Nanobody substitutions against an HTH arsR-type domain-containing protein

The target was an HTH arsR-type domain-containing protein: MREDTKGCTFGVESQYVELAAEVFSLLADATRVRIVLALRDTELPVNALAEIVGKSPTAVSQHLAKLRWGRIVRARQEGNRVFYSLVDEHARTLVTQAVFQAQHAVDDHPAHHADDAHGAVDGSSPATEATTSTAADR

The starting nanobody, numbered sequentially along its chain: QVQLQESGGGLVQPGGSLRLSCAASGSTDNINFMGWYRQVPGKERELVATISTRGNEYFADSARGRFTISRGNAKNTVYLQMNNLKPEDTAVYYCWSISVGLTIENTWGQGTQVTVSS

Modelled complex:
């Protein structure tokens, strides 16, 4: 069976497709999105993250464990303290783009004030033309 | 938009003290934490201390027992009192804030140099 996709860096059968889906699964949670946003260009301990995202330290620790297992965050130990940060810019970029996409979806709702489309009801009827030519074929 | 103004850095002998100040201005209603990070050249910026609007404080282990952090009352100002300073405390100290509203936004100050030497 030939690969029909040409010019793509990653084809549909790439082993990285499954790994990419796992990354999206790890980020498909509002609390984990907030954690990634809070960790942009900084490091924070669990209890500060918990206060920022409005969840218990236990819940945030569980989210961080998932993110660390998926190599989205890393932990730095200093004495008795653990500080979390993003491994690299990729998770930050993905989350930021998802937030922008959600913003665009909300901002694209139509405005409902008087529109000139009320005049679009009247005009030459294109159904008359298309119907006669199309129907003649059968 | 939040802006941060730092002051209080300088040169001090080992065992001495300094007090850093940071004042936030602009869109300050949603600030959740303010605090201090420090950076030695060639190393990553590291947390020193932060304080939330609820008064919860978080310290790096290297600062515990020697540094205190506090907030001004009605002003969005944070202070870092640094006592018993050591040469390894020499760094650029950055004020930092995080705002939590419809979005989450980090803001950094310009940095102030702290130098501990004989």
């Amino acid at each position: 069976m030939r690969e029909d996709t040409k010019g793509c860096t990653f084809g549909v059968e790439s082993q990285y497709v499954e790994l990419a889906a796992e990354v999206f699964s790890l980020l498909a949670d509002a609390t984990r999105v907030r954690i990634v946003l809070a960790l942009r260009d900084t490091e924070l301990p669990v209890n500060a993250l918990a206060e920022i995202v409005g969840k218990s330290p236990t819940a945030v620790s569980q989210h961080l464990a998932k993110l660390r297992w998926g190599r989205i965050v890393r932990a730095r130990q200093e004495g008795n303290r653990v500080f979390y940060s993003l491994v690299d810019e990729h998770a930050r970029t993905l989350v930021t783009q998802a937030v922008f996409q959600a913003q665009h979806a909300v901002d694209d709702h139509p405005a409902h004030h008087a529109d000139d489309a009320h005049g679009a009801v009247d005009g030459s009827s294109p159904a008359t033309e298309a119907t006669t030519s199309t129907a003649a074929d059968r | 938009q939040v802006q941060l103004q730092e002051s209080g850095g300088g040169l001090v002998q080992p065992g001495g003290s300094l007090r850093l100040s940071c004042a936030a201005s602009g869109s300050t209603d949603n600030i959740n934490f303010m605090g201090w990070y420090r950076q030695v050249p060639g190393k990553e910026r590291e947390l020193v201390a932060t304080i939330s609007t609820r008064g919860n404080e978080y310290f790096a282990d290297s600062a515990r027992g020697r540094f205190t952090i506090s907030r001004g009352n009605a002003k969005n100002t944070v202070y870092l009192q640094m006592n018993n300073l050591k040469p390894e405390d020499t760094a650029v100290y950055y004020c930092w804030s995080i705002s939590v509203g419809l979005t989450i936004e980090n803001t950094w100050g310009q940095g102030t140099q702290v130098t501990v030497s004989s």

All structures and binding outcomes described here were predicted by computation, and none was measured.

The mutant R54H/N106D came out far behind the starting nanobody in the prediction. Binder Arg54 in CDR2 had only grazed target Glu51, while Asn106 in CDR3 had formed a hydrogen bond to the backbone of target Arg40. The mutant could not be placed reliably, so its contacts were unknown. Aspartate lacks the donor group of asparagine, and histidine gives up most of the positive charge near Glu51, so either substitution may have hurt.

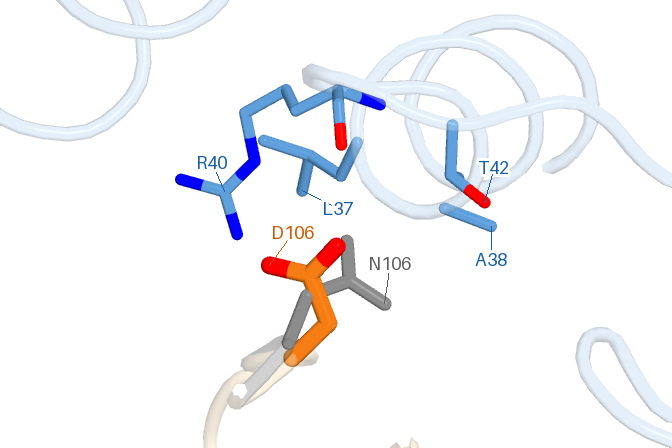
N106D beside target Leu37, Ala38, Arg40 and Thr42, with the old side chain in gray, the new one in orange and target residues in blue. These views use one predicted model apiece and draw its polar contacts as dashes; the text follows the consensus of the predictions, so the two can differ.

I98L/N106L, with both substitutions in CDR3, was a much poorer predicted binder than the start. Binder Ile98 had rested against target Ala38 and Ile52, and leucine offered the same volume with different branching. At position 106, leucine had no polar side-chain group to offer the target backbone. No dependable binding mode emerged, and the two effects could not be separated.

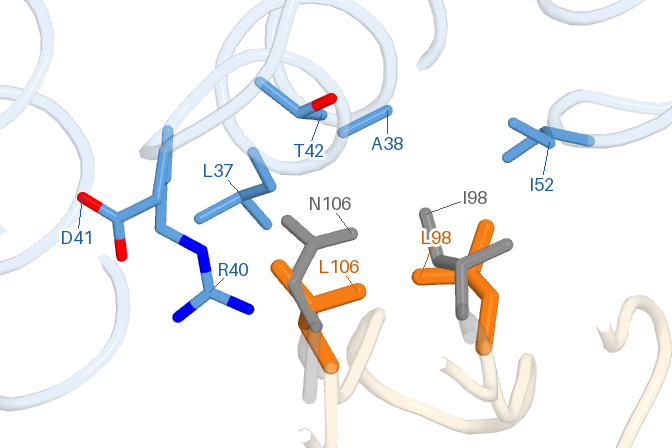
I98L/N106L with target Leu37, Ala38, Arg40, Asp41, Thr42 and Ile52.

With N32G/F59L, the prediction fell far behind the start, which remained the working design. Binder Asn32 in CDR1 had made only faint contact with target Glu51 and Ile52, as had Phe59 in CDR2 with target Arg81 and Phe83. Such marginal contacts did not explain why the mutant had no clear placement. A more flexible CDR1 or altered packing within the nanobody may have contributed.

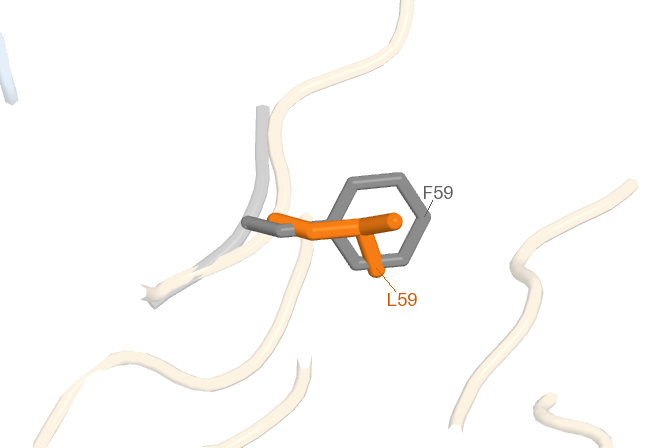
The F59L substitution, with no target residue near enough to be drawn.

The CDR1 mutant N30D/N32K came out ahead in the prediction and became the working design. Binder position 30 had no lasting contact with the target before or after. Lys32 brushed target Glu51, where Asn32 had brushed both Glu51 and Ile52. A positive charge near the glutamate could have helped, but the contact was slight and neither substitution was tested alone.

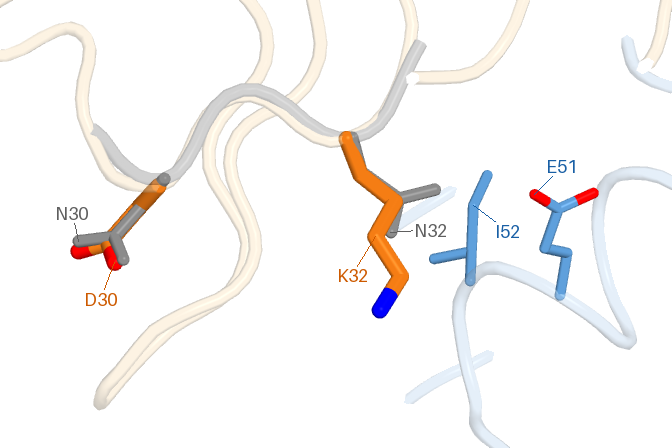
N30D/N32K with target Glu51 and Ile52.

N106T gave a much poorer predicted binder than the working design. Binder Asn106 had been hydrogen bonded to the backbone of target Ala38 and Arg40, and with threonine no reliable complex was found. Threonine is also polar, but it is shorter and branches close to the main chain. This single substitution suggested that the site depended on the reach and geometry of the asparagine amide.

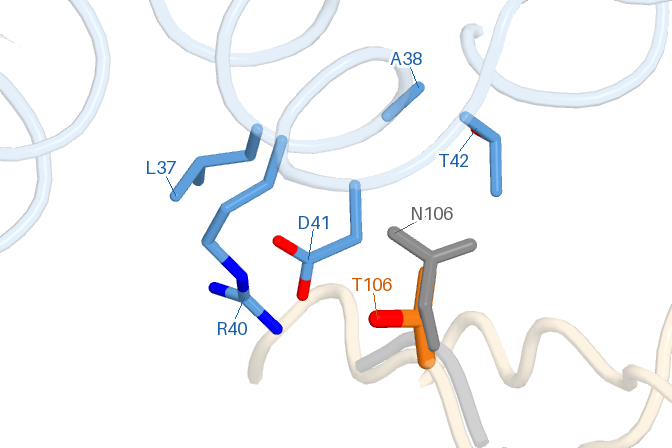
N106T with target Leu37, Ala38, Arg40, Asp41 and Thr42.

I98V put the nanobody far behind in the prediction. Binder Ile98 had packed against target Ala38 and Ile52, whereas the valine mutant's position on the target was too uncertain to interpret. Valine keeps the branching of isoleucine but has one carbon fewer, so this small hydrophobic patch probably needed the full length of the side chain.

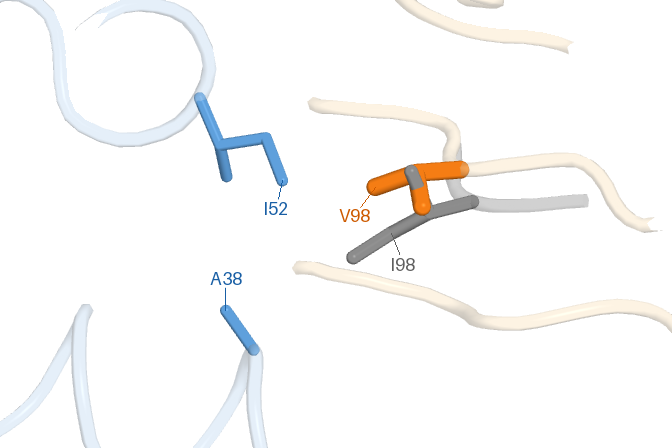
I98V with target Ala38 and Ile52.

F59W/L102V was a better predicted binder, and both substitutions joined N30D/N32K in the working design. Binder Trp59 lay at the edge of target Arg81 and Phe83, much as the phenylalanine had. Position 102 in CDR3 made no persistent target contact as either leucine or valine. The contacts did not account for the gain, and it could not be assigned to either substitution.

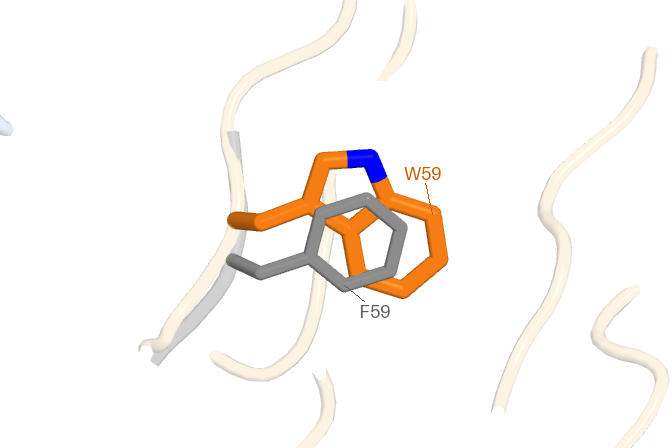
The F59W substitution, with no target residue within drawing distance.

The CDR3 mutant I104L came out behind the new working design in the prediction. Binder Leu104 kept the backbone hydrogen bond to target Arg40 and the packing against Leu37 and Ala38, but lost the contact that isoleucine had made with target Arg34. A salt bridge between binder Glu105 and target Arg40 also disappeared. Moving the branch point of the side chain seemed to loosen the fit of this stretch of the loop.

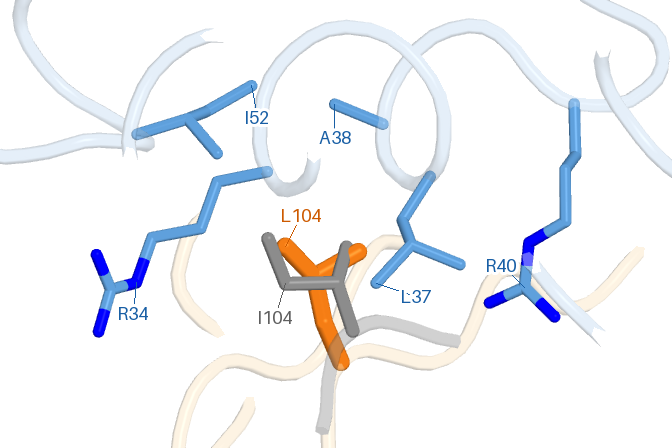
I104L with target Arg34, Leu37, Ala38, Arg40 and Ile52.

W96L, at the base of CDR3, made a poorer predicted binder. Binder Trp96 had lain against target Leu44, while the smaller leucine only skimmed target Thr42. Binder Ile98 also lost its packing on target Ala38, and Asn106 lost its bond to the target's Arg40 backbone. New contacts from binder Asn106 and Trp108 to target Asp41 did not compensate. The large indole ring may have both covered Leu44 and held the rest of the loop in position.

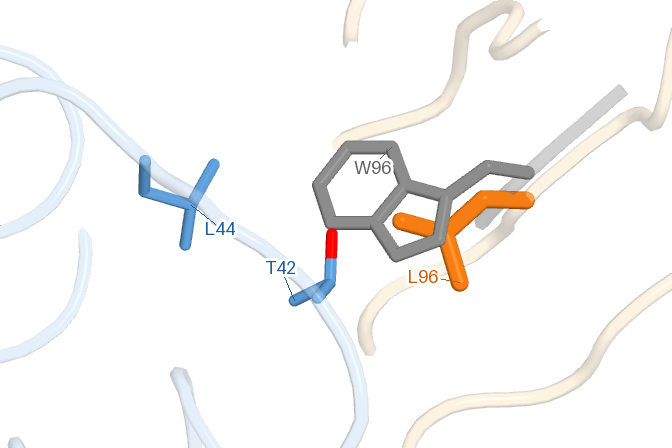
W96L with target Thr42 and Leu44.

N106L on its own fell far behind the working design in the prediction. Where binder Asn106 had bonded to the backbone of target Ala38 and Arg40, leucine supplied a similar size but no side-chain hydrogen bonding, and no trustworthy placement resulted. Together with the threonine mutant, this pointed to a specific need for the amide. It also suggested that N106L could have been enough to explain the earlier I98L/N106L result.

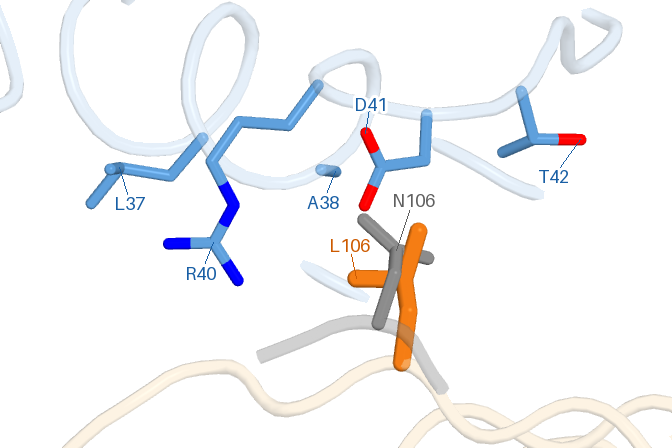
N106L with target Leu37, Ala38, Arg40, Asp41 and Thr42.

F33L/N56D, spanning CDR1 and CDR2, was a much poorer predicted binder. Binder Phe33 had covered target Ala48, Glu51 and Ile52, but leucine reached only Glu51. Binder Asn56 had formed a hydrogen bond to that glutamate, and aspartate instead put a presumably repulsive negative charge beside it. Elsewhere, binder Glu46 lost its salt bridge to target Arg76, and binder Leu47 its packing on target Glu43. Gains that included a salt bridge from binder Arg54 to target Glu51 were not enough to offset these losses.

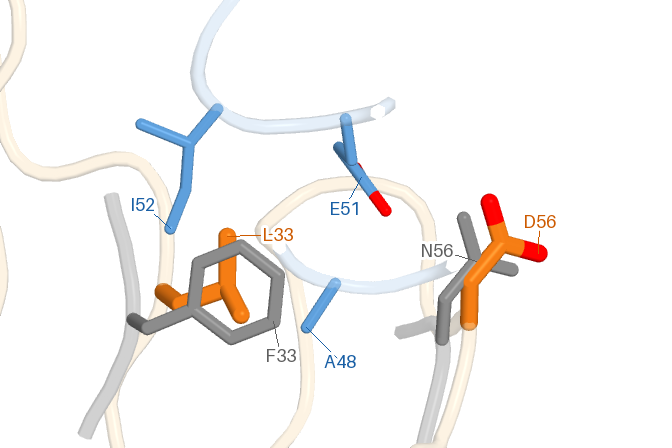
F33L/N56D with target Ala48, Glu51 and Ile52.

F33L/N56S came out behind the working design in the prediction. Here binder Leu33 packed only on target Ile52, and the short Ser56 lay near target Glu51 without the hydrogen bond that asparagine had made. Binder Trp96 and Trp108 gained packing on target Thr42 and Asp41, respectively, while binder Asn106 lost its bond to the target's Arg40 backbone. The setback was smaller than with F33L/N56D, consistent with an added penalty for negative charge at position 56. How much of the remaining loss came from Leu33 was unresolved.

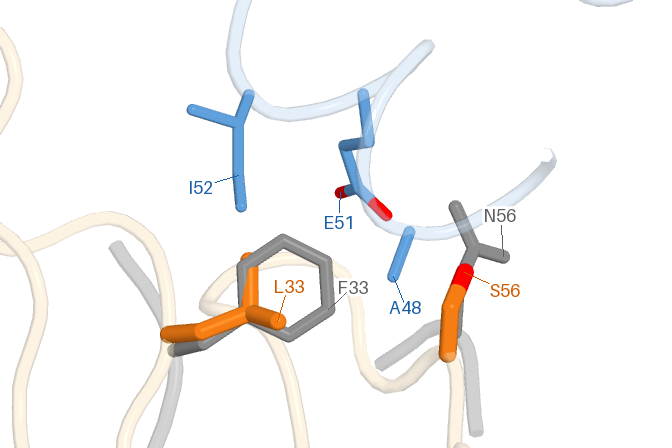
F33L/N56S with target Ala48, Glu51 and Ile52.

F33M produced a better predicted binder and was carried into the working design. Binder Met33 packed on target Ala48, Glu51 and Ile52, just as phenylalanine had, although binder Tyr37 lost its packing against target Thr42. The gain therefore did not come with any new contact partners. The long, flexible methionine may have followed the surface of the target helix more closely than a rigid ring, while spanning a patch that leucine had covered only in part.

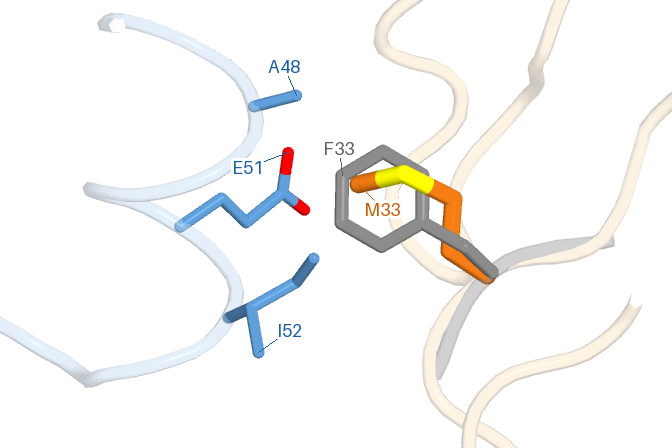
F33M with target Ala48, Glu51 and Ile52.

The CDR1 mutant D29S/K32N was about level with the working design in the prediction and was not kept. Binder position 29 made no stable target contact in either form. Lys32 had packed on target Glu51, whereas the restored asparagine packed on target Ile52, which binder Ile104 now also reached. Unless D29S masked a loss, lysine was not essential at this stage, which cautioned against crediting it alone for the N30D/N32K gain.

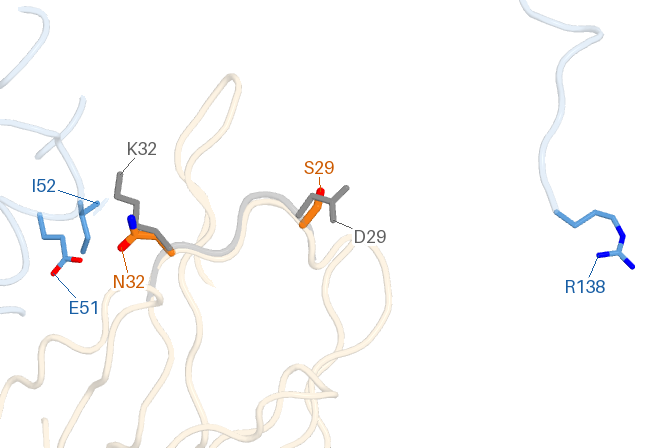
D29S/K32N with target Glu51, Ile52 and Arg138.

S27Y/D30E, also in CDR1, left predicted binding essentially unchanged, and the working design stood. Neither binder position engaged the target consistently before or after substitution. Nearby, binder Lys32 gained a hydrogen bond to the backbone of target Glu51 and packing on Ile52, with no clear benefit. This part of the loop appeared to have room for larger side chains.

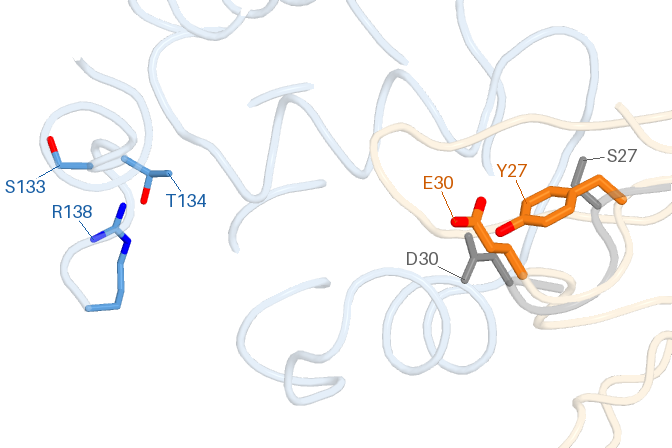
S27Y/D30E with target Ser133, Thr134 and Arg138.

The best design overall carried N30D/N32K/F33M/F59W/L102V. It was a far better predicted binder than the starting nanobody, and its interface was modelled with confidence.

Its sequence was: QVQLQESGGGLVQPGGSLRLSCAASGSTDDIKMMGWYRQVPGKERELVATISTRGNEYWADSARGRFTISRGNAKNTVYLQMNNLKPEDTAVYYCWSISVGVTIENTWGQGTQVTVSS

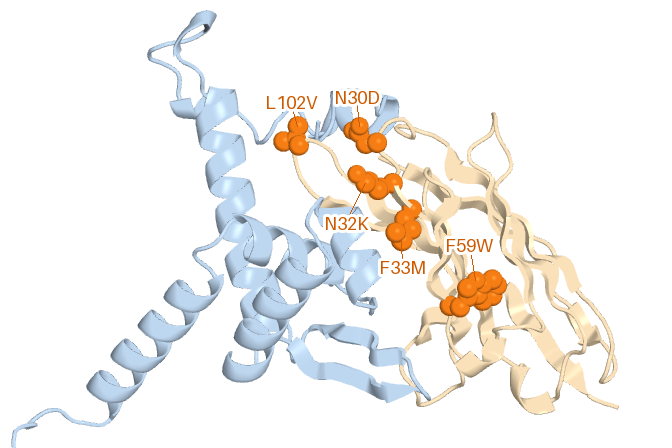
The whole final complex, with the target in pale blue, the binder in pale orange and side chains that differ from the start as orange spheres.

Against this target, the predictions favored a closely fitted CDR3. Binder Asn106 supplied an amide to the backbone of target Ala38 and Arg40, and the large ring of Trp96 covered target Leu44. Isoleucine suited both binder position 98, against target Ala38 and Ile52, and position 104, against target Arg34, Leu37 and Ala38. On the target helix bearing Ala48, Glu51 and Ile52, the predictions favored a hydrophobic side chain at binder position 33 long enough to span the patch, with methionine ahead of phenylalanine. Neutral hydrogen-bond donors at binder Ser52, Asn56 and Tyr58 surrounded target Glu51.

The framework also carried part of the modelled interface, although it was never varied. Binder Tyr37 and Leu47 met target Glu43, binder Glu44, Glu46 and Asp61 paired with target Arg74, Arg76 and Arg81, respectively, and binder Ser62 bonded to target Glu78.

The predictions favored keeping N30D/N32K and F59W/L102V as pairs, and they tolerated the paired changes tried at binder positions 27, 29 and 30. They weighed against replacing Asn106, shrinking Trp96 or Ile98, changing the branching of Ile104, and placing a negative charge at binder position 56 beside target Glu51.